Researcher: The target is a GIY-YIG domain-containing protein: MANLHYFYVLLCRDQSLYGGYTTDLKRREQEHNKGIGAKYTRAQARRPVKLIYAECFETRSDAMRAEALFKQQTRAQKDQYLANQGVRVPYDRRYRSVMIDKRGAGDESTE

The starting antibody Fv, with heavy (HC) and light (LC) chains each numbered sequentially, is: VH: QITLKESGPTLVKPTQTLTLTCTFSGFSLATSYGLYSWIRQPPGKALEWLASIDWDDEKDYNPSLKSRLTVTKDTSKNQVVLTMTNMDPVDTATYYCARFDPGGFAYWGQGTLVTVSS VL: DIQMTQSPSSLSTSVGDRVTITCRASQDIDEFLAWYQQKPGKAPKLLIYDADTLQSGVASRFSGSGSGTDFTFTISSLQPEDVATYFCQQAFSPPFTFGQGTKLEIK

The predicted pose of the binder on its target:
Amino acid sequence: MANLHYFYVLLCRDQSLYGGYTTDLKRREQEHNKGIGAKYTRAQARRPVKLIYAECFETRSDAMRAEALFKQQTRAQKDQYLANQGVRVPYDRRYRSVMIDKRGAGDESTE
Amino acid sequence: QITLKESGPTLVKPTQTLTLTCTFSGFSLATSYGLYSWIRQPPGKALEWLASIDWDDEKDYNPSLKSRLTVTKDTSKNQVVLTMTNMDPVDTATYYCARFDPGGFAYWGQGTLVTVSS
Amino acid sequence: DIQMTQSPSSLSTSVGDRVTITCRASQDIDEFLAWYQQKPGKAPKLLIYDADTLQSGVASRFSGSGSGTDFTFTISSLQPEDVATYFCQQAFSPPFTFGQGTKLEIK
């Protein structure tokens, strides 16, 4: 059936950024916080993490392309990208995570 | 423009309690995600991490000193406070506050020398 | 606790020489190792984090490598301003622990 596909961004305890792919944001955030998510978050200095941003896609390939593009960026480029998507930068605990729905964006666009 | 500054007594007698304050400028503790730490260095010796506190008030303490240490955060004053009980001459050191940025301690205060002597 | 052992404890060499300092962790810390420079009377300065990533504003003659338990710090061409003590720090888990340092001098 239709699994949702997410590109997501975590803010780590040490203020580093991690971009990833998942079909279940809550489960994946919990895995990172347990130290079983990714090599990057195995260090205890990077935990706990906070999910601050996600993009939802209809396909795995679109979500993974978004992840790959994000991972190629410098920190300054990552900050600017997230700010352009509505994330408060400098990152601010008072604001909720930003969720962007990109499902059907191509169908609704005249471009 | 991020700065950290340690303040507190420079001379403490054995058995007394040391209270050190780190004041942050250039960002807000109330709204930031960060890991804030105390680290000391006895003259001519290695750095020793003491304690850390993060944005969510989660604390870590050096196990060898845990019974003597308390770290707290006062977001209204933009400060992190270290308390260390039962000071001894071996605790004579320069005490630093630092912020752990991605991968390491990228921001340090200038340090304050605390001498423990009768 | 994760013990960090540096070698050598001191080093005397000439301007322009390549400098190599090693750091060994008592257990696997992946790549979570930082290198610092400290001059007398000053706070440490972060040079390298995640074993091989150069901190912003740090000269490109500094580099690091390694993973797991064995790490290397290199100055490709020693400059007079590089006289300092250098030390590693594991950033994997509390208690965060530092190497004892390597005092670098110019002949």

Modeller: All structures and binding outcomes here come from computation, not measurement.

Researcher: What does HC Thr31→Val do? This CDR-H1 threonine rests against target Asp92 and Arg94, and its backbone hydrogen-bonds to that of Arg93.

Modeller: Predicted binding is about the same, so the starting design remains the incumbent. Valine, similar in shape, keeps those contacts, suggesting the hydroxyl contributes little.

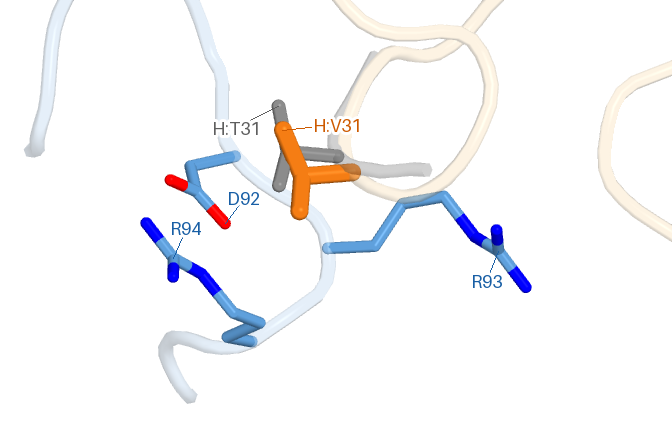
HC Thr31→Val beside target Asp92, Arg93 and Arg94, with the old side chain gray, the new one orange and target residues blue. Only one of the repeated predictions is pictured each time, with dashes for its possible hydrogen bonds; a bond that most other predictions lack is treated as absent in the text.

Researcher: In the same loop, HC Tyr33 contacts target Leu11, Lys50, Tyr91, Asp92 and Arg93, with a backbone hydrogen bond to Gln15. What about Tyr33→His?

Modeller: The variant is a poorer predicted binder. Its placement is uncertain, but the smaller, more polar ring may cover this patch less well.

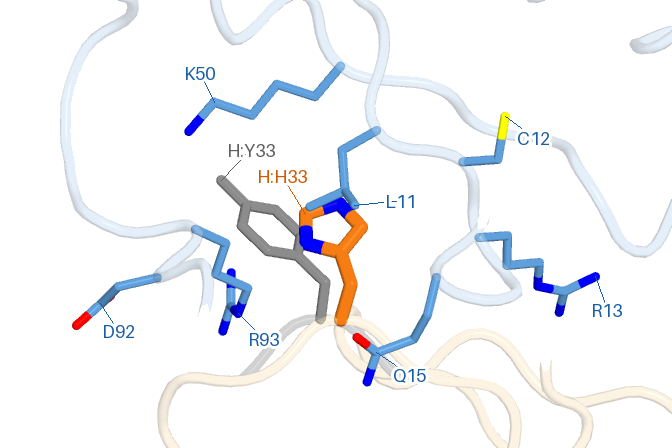
HC Tyr33→His with target Leu11, Gln15, Lys50, Asp92 and Arg93.

Researcher: HC Asp54, in CDR-H2, lies against target Arg13 and forms a salt bridge with it. How does Asp54→Asn fare?

Modeller: It is predicted to bind far worse, and no reliable arrangement emerges. Asparagine is nearly the same size but neutral, which points to the lost charge as the cause.

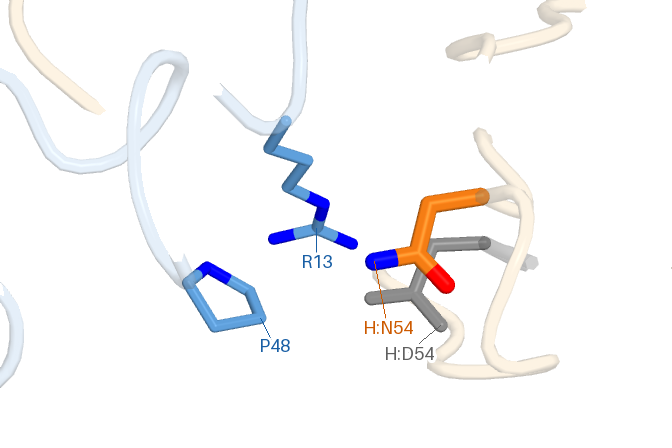
HC Asp54→Asn with target Arg13 and Pro48.

Researcher: And HC Tyr33→Lys, replacing the ring that meets target Leu11, Lys50 and Arg93?

Modeller: That is predicted to diminish binding sharply. The new contacts are unclear, but lysine removes the aromatic surface and would plausibly bring a positive charge near two basic target residues.

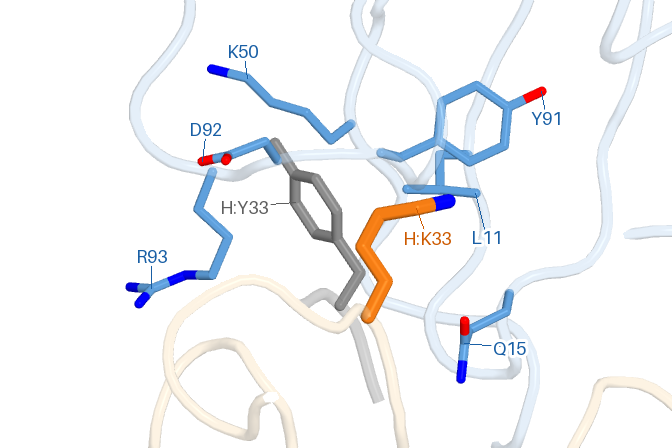
HC Tyr33→Lys, overlaid on the incumbent's pose, with target Leu11, Lys50, Tyr91 and Arg93.

Researcher: What if HC Tyr33→Leu puts an aliphatic side chain against that same patch?

Modeller: The variant is predicted to bind worse and cannot be placed with confidence. Hydrophobicity alone seems insufficient, perhaps because branched leucine lacks the ring's reach and flat face.

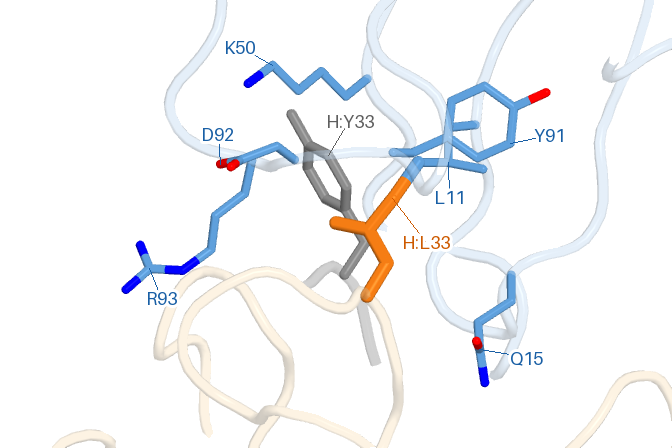
HC Tyr33→Leu with target Leu11, Lys50, Tyr91 and Arg93.

Researcher: In CDR-H3, HC Phe100 sits against target Asp14 and Ala45. What happens with Phe100→Arg?

Modeller: It gives a much poorer predicted binder, with no dependable picture of the complex. Although arginine could in principle pair with Asp14, it probably sacrifices useful ring packing and adds positive charge to an already basic neighborhood.

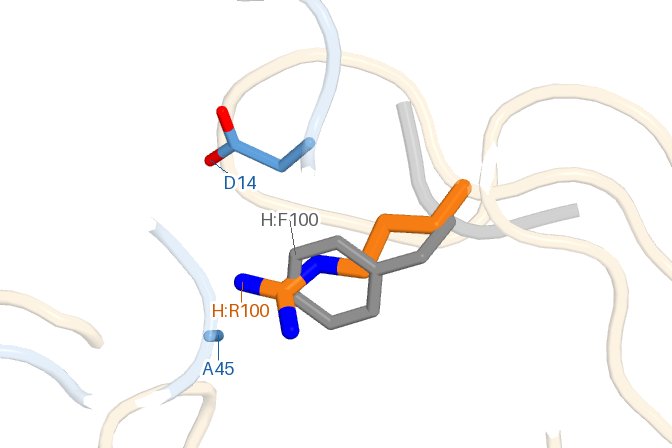
HC Phe100→Arg with target Asp14 and Ala45.

Researcher: LC Phe32, in CDR-L1, touches target Tyr40, Ala43 and Arg46. What does Phe32→His do?

Modeller: Predicted binding hardly changes, so phenylalanine stays. Histidine retains the Ala43 and Arg46 contacts but loses Tyr40, while LC Phe92 gains a hydrogen bond between its backbone and that of target Ala45. The loss and gain may offset each other.

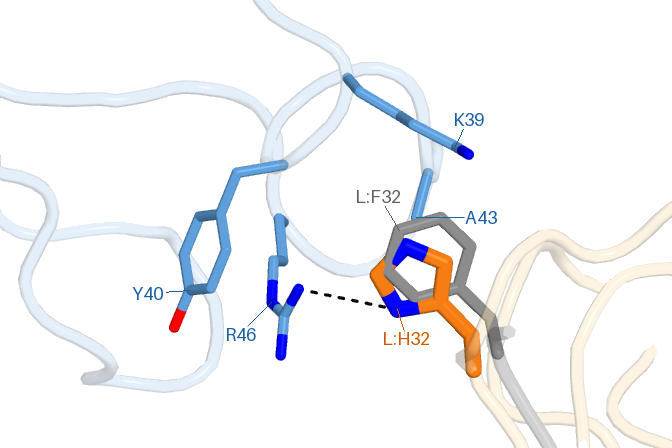
LC Phe32→His with target Lys39, Tyr40, Ala43 and Arg46.

Researcher: Back at the salt bridge to target Arg13, what about HC Asp54→Ile?

Modeller: This substitution is predicted to diminish binding greatly. The geometry is unresolved, but isoleucine's side chain offers arginine neither charge nor hydrogen bonds. Together with the asparagine result, that suggests a need for the carboxylate.

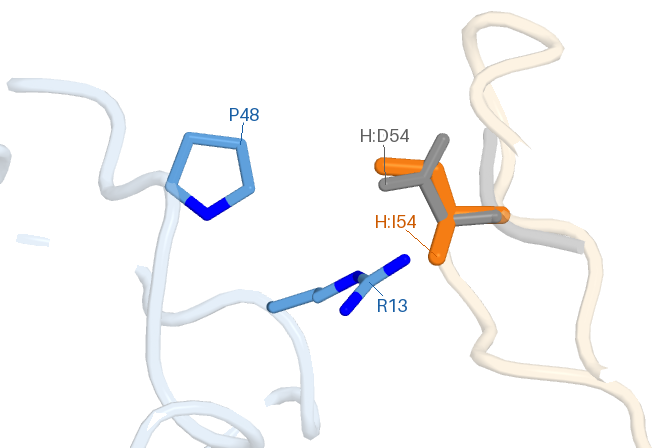
HC Asp54→Ile, overlaid on the incumbent's pose, with target Arg13 and Pro48.

Researcher: HC Asp60, also in CDR-H2, makes another salt bridge to target Arg13. How does Asp60→Asn compare?

Modeller: It is predicted to bind about as well, and the incumbent stands. Asparagine hydrogen-bonds to Arg13, which apparently suffices here. Two acids engaging the same arginine need not matter equally.

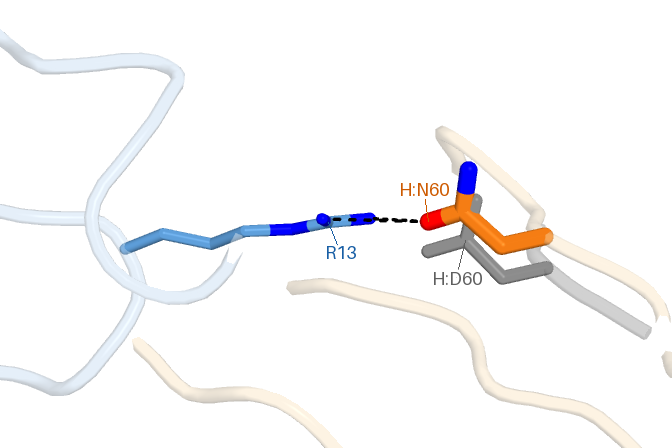
HC Asp60→Asn with target Arg13.

Researcher: HC Tyr33→Phe removes the hydroxyl from the ring touching target Leu11, Lys50, Tyr91, Asp92 and Arg93. What follows?

Modeller: The variant is a comparable predicted binder, so tyrosine remains. Phenylalanine keeps all that packing except with Asp92, along with the backbone hydrogen bond to Gln15, and HC Leu35 gains contact with target Ala45. Given the histidine, lysine and leucine results, the six-membered aromatic ring appears to be what counts.

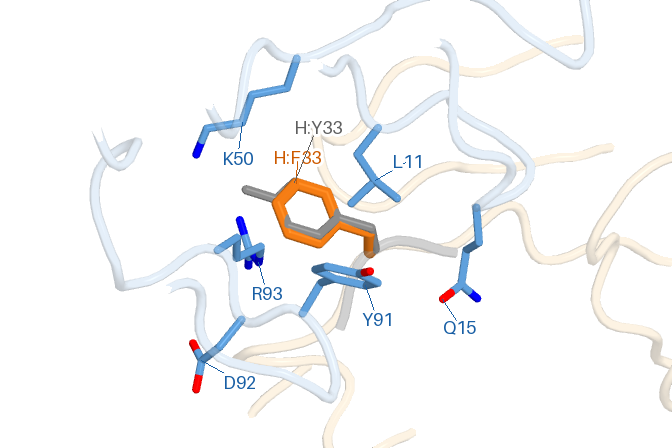
HC Tyr33→Phe with target Leu11, Lys50, Tyr91, Asp92 and Arg93.

Researcher: HC Pro102, in CDR-H3, rests on target Ser16. What is the effect of Pro102→Gln?

Modeller: The variant is a better predicted binder and becomes the incumbent. Glutamine still touches Ser16, hydrogen-bonds to target Arg75, and makes a backbone-to-backbone hydrogen bond with target Asp14. Unlike proline, it has both a backbone NH and a long polar side chain, and either could explain the gain.

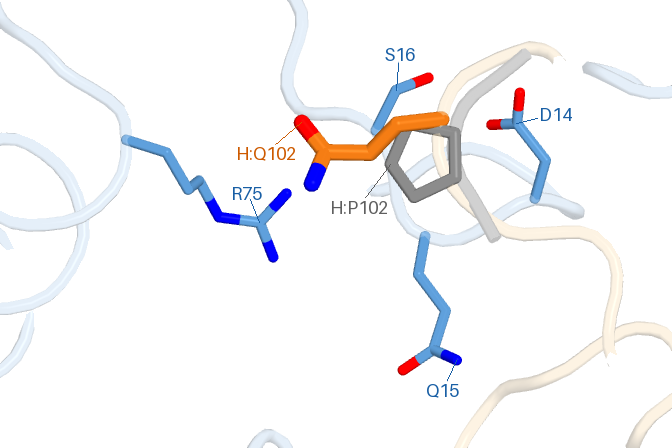
HC Pro102→Gln with target Asp14, Gln15, Ser16 and Arg75.

Researcher: With HC Gln102 in place, what about neighboring HC Asp101→Tyr? The aspartate only grazes target Asp14 and Gln15.

Modeller: It is predicted to boost binding greatly, so the new incumbent carries both substitutions. Tyrosine lies against Gln15. Elsewhere, HC Asp56 gains a salt bridge to target Arg93, and HC Arg99 a hydrogen bond to target Gln15. The benefit may combine added packing, removal of a negative charge near Asp14, and adjustments that let other residues engage.

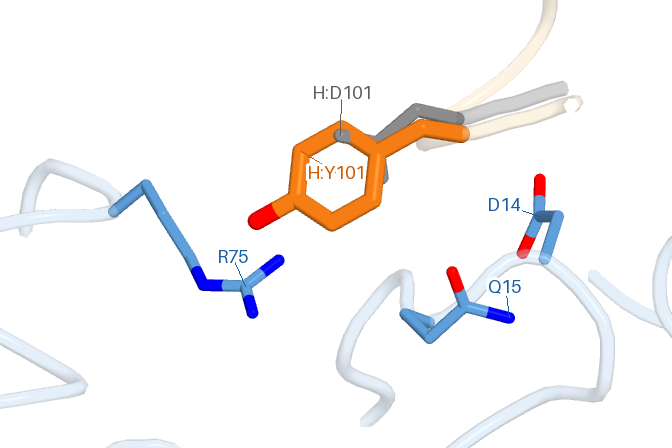
HC Asp101→Tyr with target Asp14, Gln15 and Arg75.

Researcher: LC Asp50, in CDR-L2, forms a salt bridge with target Arg46. How does Asp50→Tyr fare?

Modeller: It is predicted to bind far worse than the incumbent. Tyrosine still touches Arg46, but the ring's contact seemingly cannot replace the charge pair.

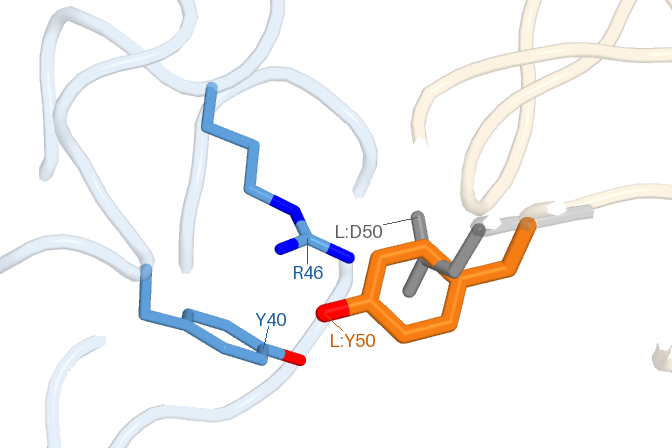
LC Asp50→Tyr with target Tyr40 and Arg46.

Researcher: In CDR-L3, LC Phe92 leans on target Arg42 and Ala43, and its backbone hydrogen-bonds to that of Gln44. What about Phe92→Leu?

Modeller: Predicted binding stays roughly level, and the substitution is not kept. Leucine preserves the backbone bond but loses the packing, while HC Tyr33 gains packing against target Gln15, and HC Leu35 against target Ala45. Those gains may compensate, or this position may contribute mainly through its backbone.

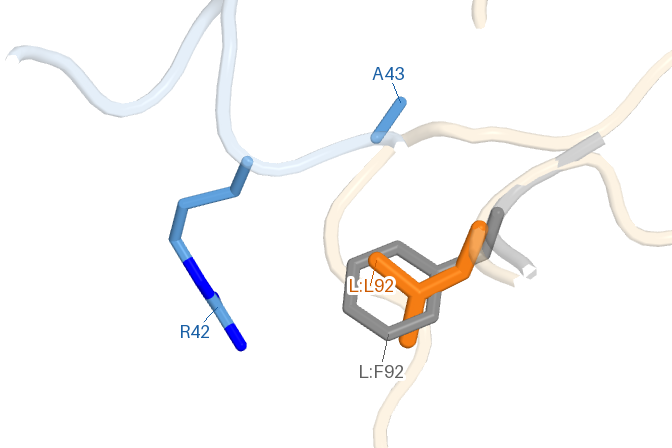
LC Phe92→Leu with target Arg42 and Ala43.

Researcher: What does LC Phe32→His do now that CDR-H3 has changed? The phenylalanine still contacts target Tyr40, Ala43 and Arg46.

Modeller: Again there is little difference in predicted binding, and the incumbent holds. Histidine touches Ala43 and now hydrogen-bonds to Arg46, possibly making up for the lost ring contacts.

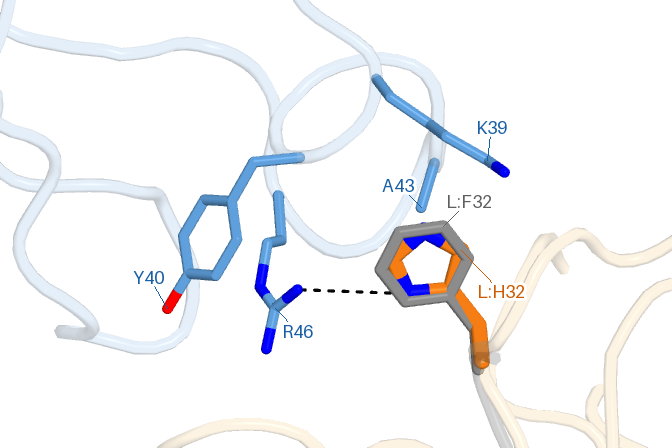
LC Phe32→His with target Lys39, Tyr40, Ala43 and Arg46.

Researcher: And LC Asp50→Pro, replacing the acid paired with target Arg46?

Modeller: That variant is a far poorer predicted binder. Proline makes no consistent target contact, and packing is also lost between LC Asp30 and target Lys39, and between LC Phe32 and target Tyr40. The missing salt bridge is the likely cause shared with the tyrosine variant, and proline may also disturb nearby loops.

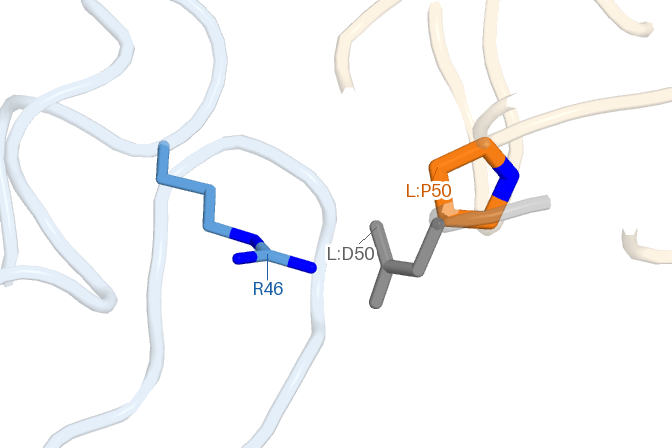
LC Asp50→Pro with target Arg46.

Researcher: Which design is best overall?

Modeller: The one carrying HC Pro102→Gln and HC Asp101→Tyr. It is predicted to bind far better than the starting design, with a confidently modelled interface. Its sequence is: VH: QITLKESGPTLVKPTQTLTLTCTFSGFSLATSYGLYSWIRQPPGKALEWLASIDWDDEKDYNPSLKSRLTVTKDTSKNQVVLTMTNMDPVDTATYYCARFYQGGFAYWGQGTLVTVSS VL: DIQMTQSPSSLSTSVGDRVTITCRASQDIDEFLAWYQQKPGKAPKLLIYDADTLQSGVASRFSGSGSGTDFTFTISSLQPEDVATYFCQQAFSPPFTFGQGTKLEIK

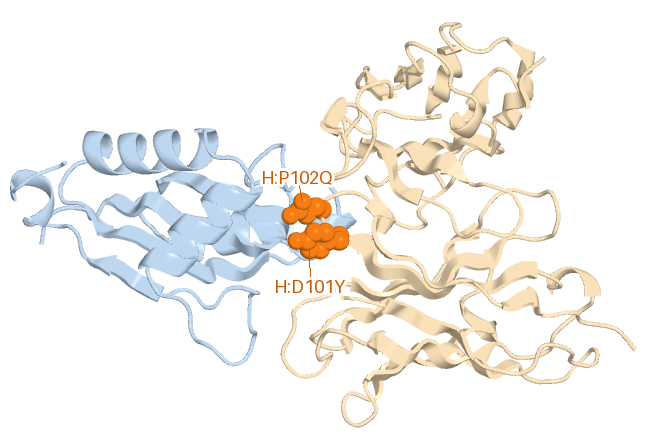
The whole final complex, with the target pale blue, the binder pale orange, and HC Tyr101 and Gln102 as orange spheres.

Researcher: What does this target want from a binder?

Modeller: The predictions favor acids facing its arginines, especially HC Asp54 at target Arg13 and LC Asp50 at target Arg46. They also favor tyrosine or phenylalanine at HC position 33, against the target patch around Leu11 and Tyr91. In CDR-H3, they favor keeping HC Phe100 against target Asp14 and Ala45, with HC Tyr101 on target Gln15 and HC Gln102 hydrogen-bonding to target Asp14 and Arg75. Both gains arise where the original residue makes only limited contact.

There is latitude for valine at HC 31, asparagine at HC 60, histidine at LC 32 and leucine at LC 92, each taken singly. The predictions argue against removing the charge from HC Asp54 or LC Asp50, putting histidine or leucine at HC 33, or trading the rings at HC 33 and HC 100 for positively charged side chains.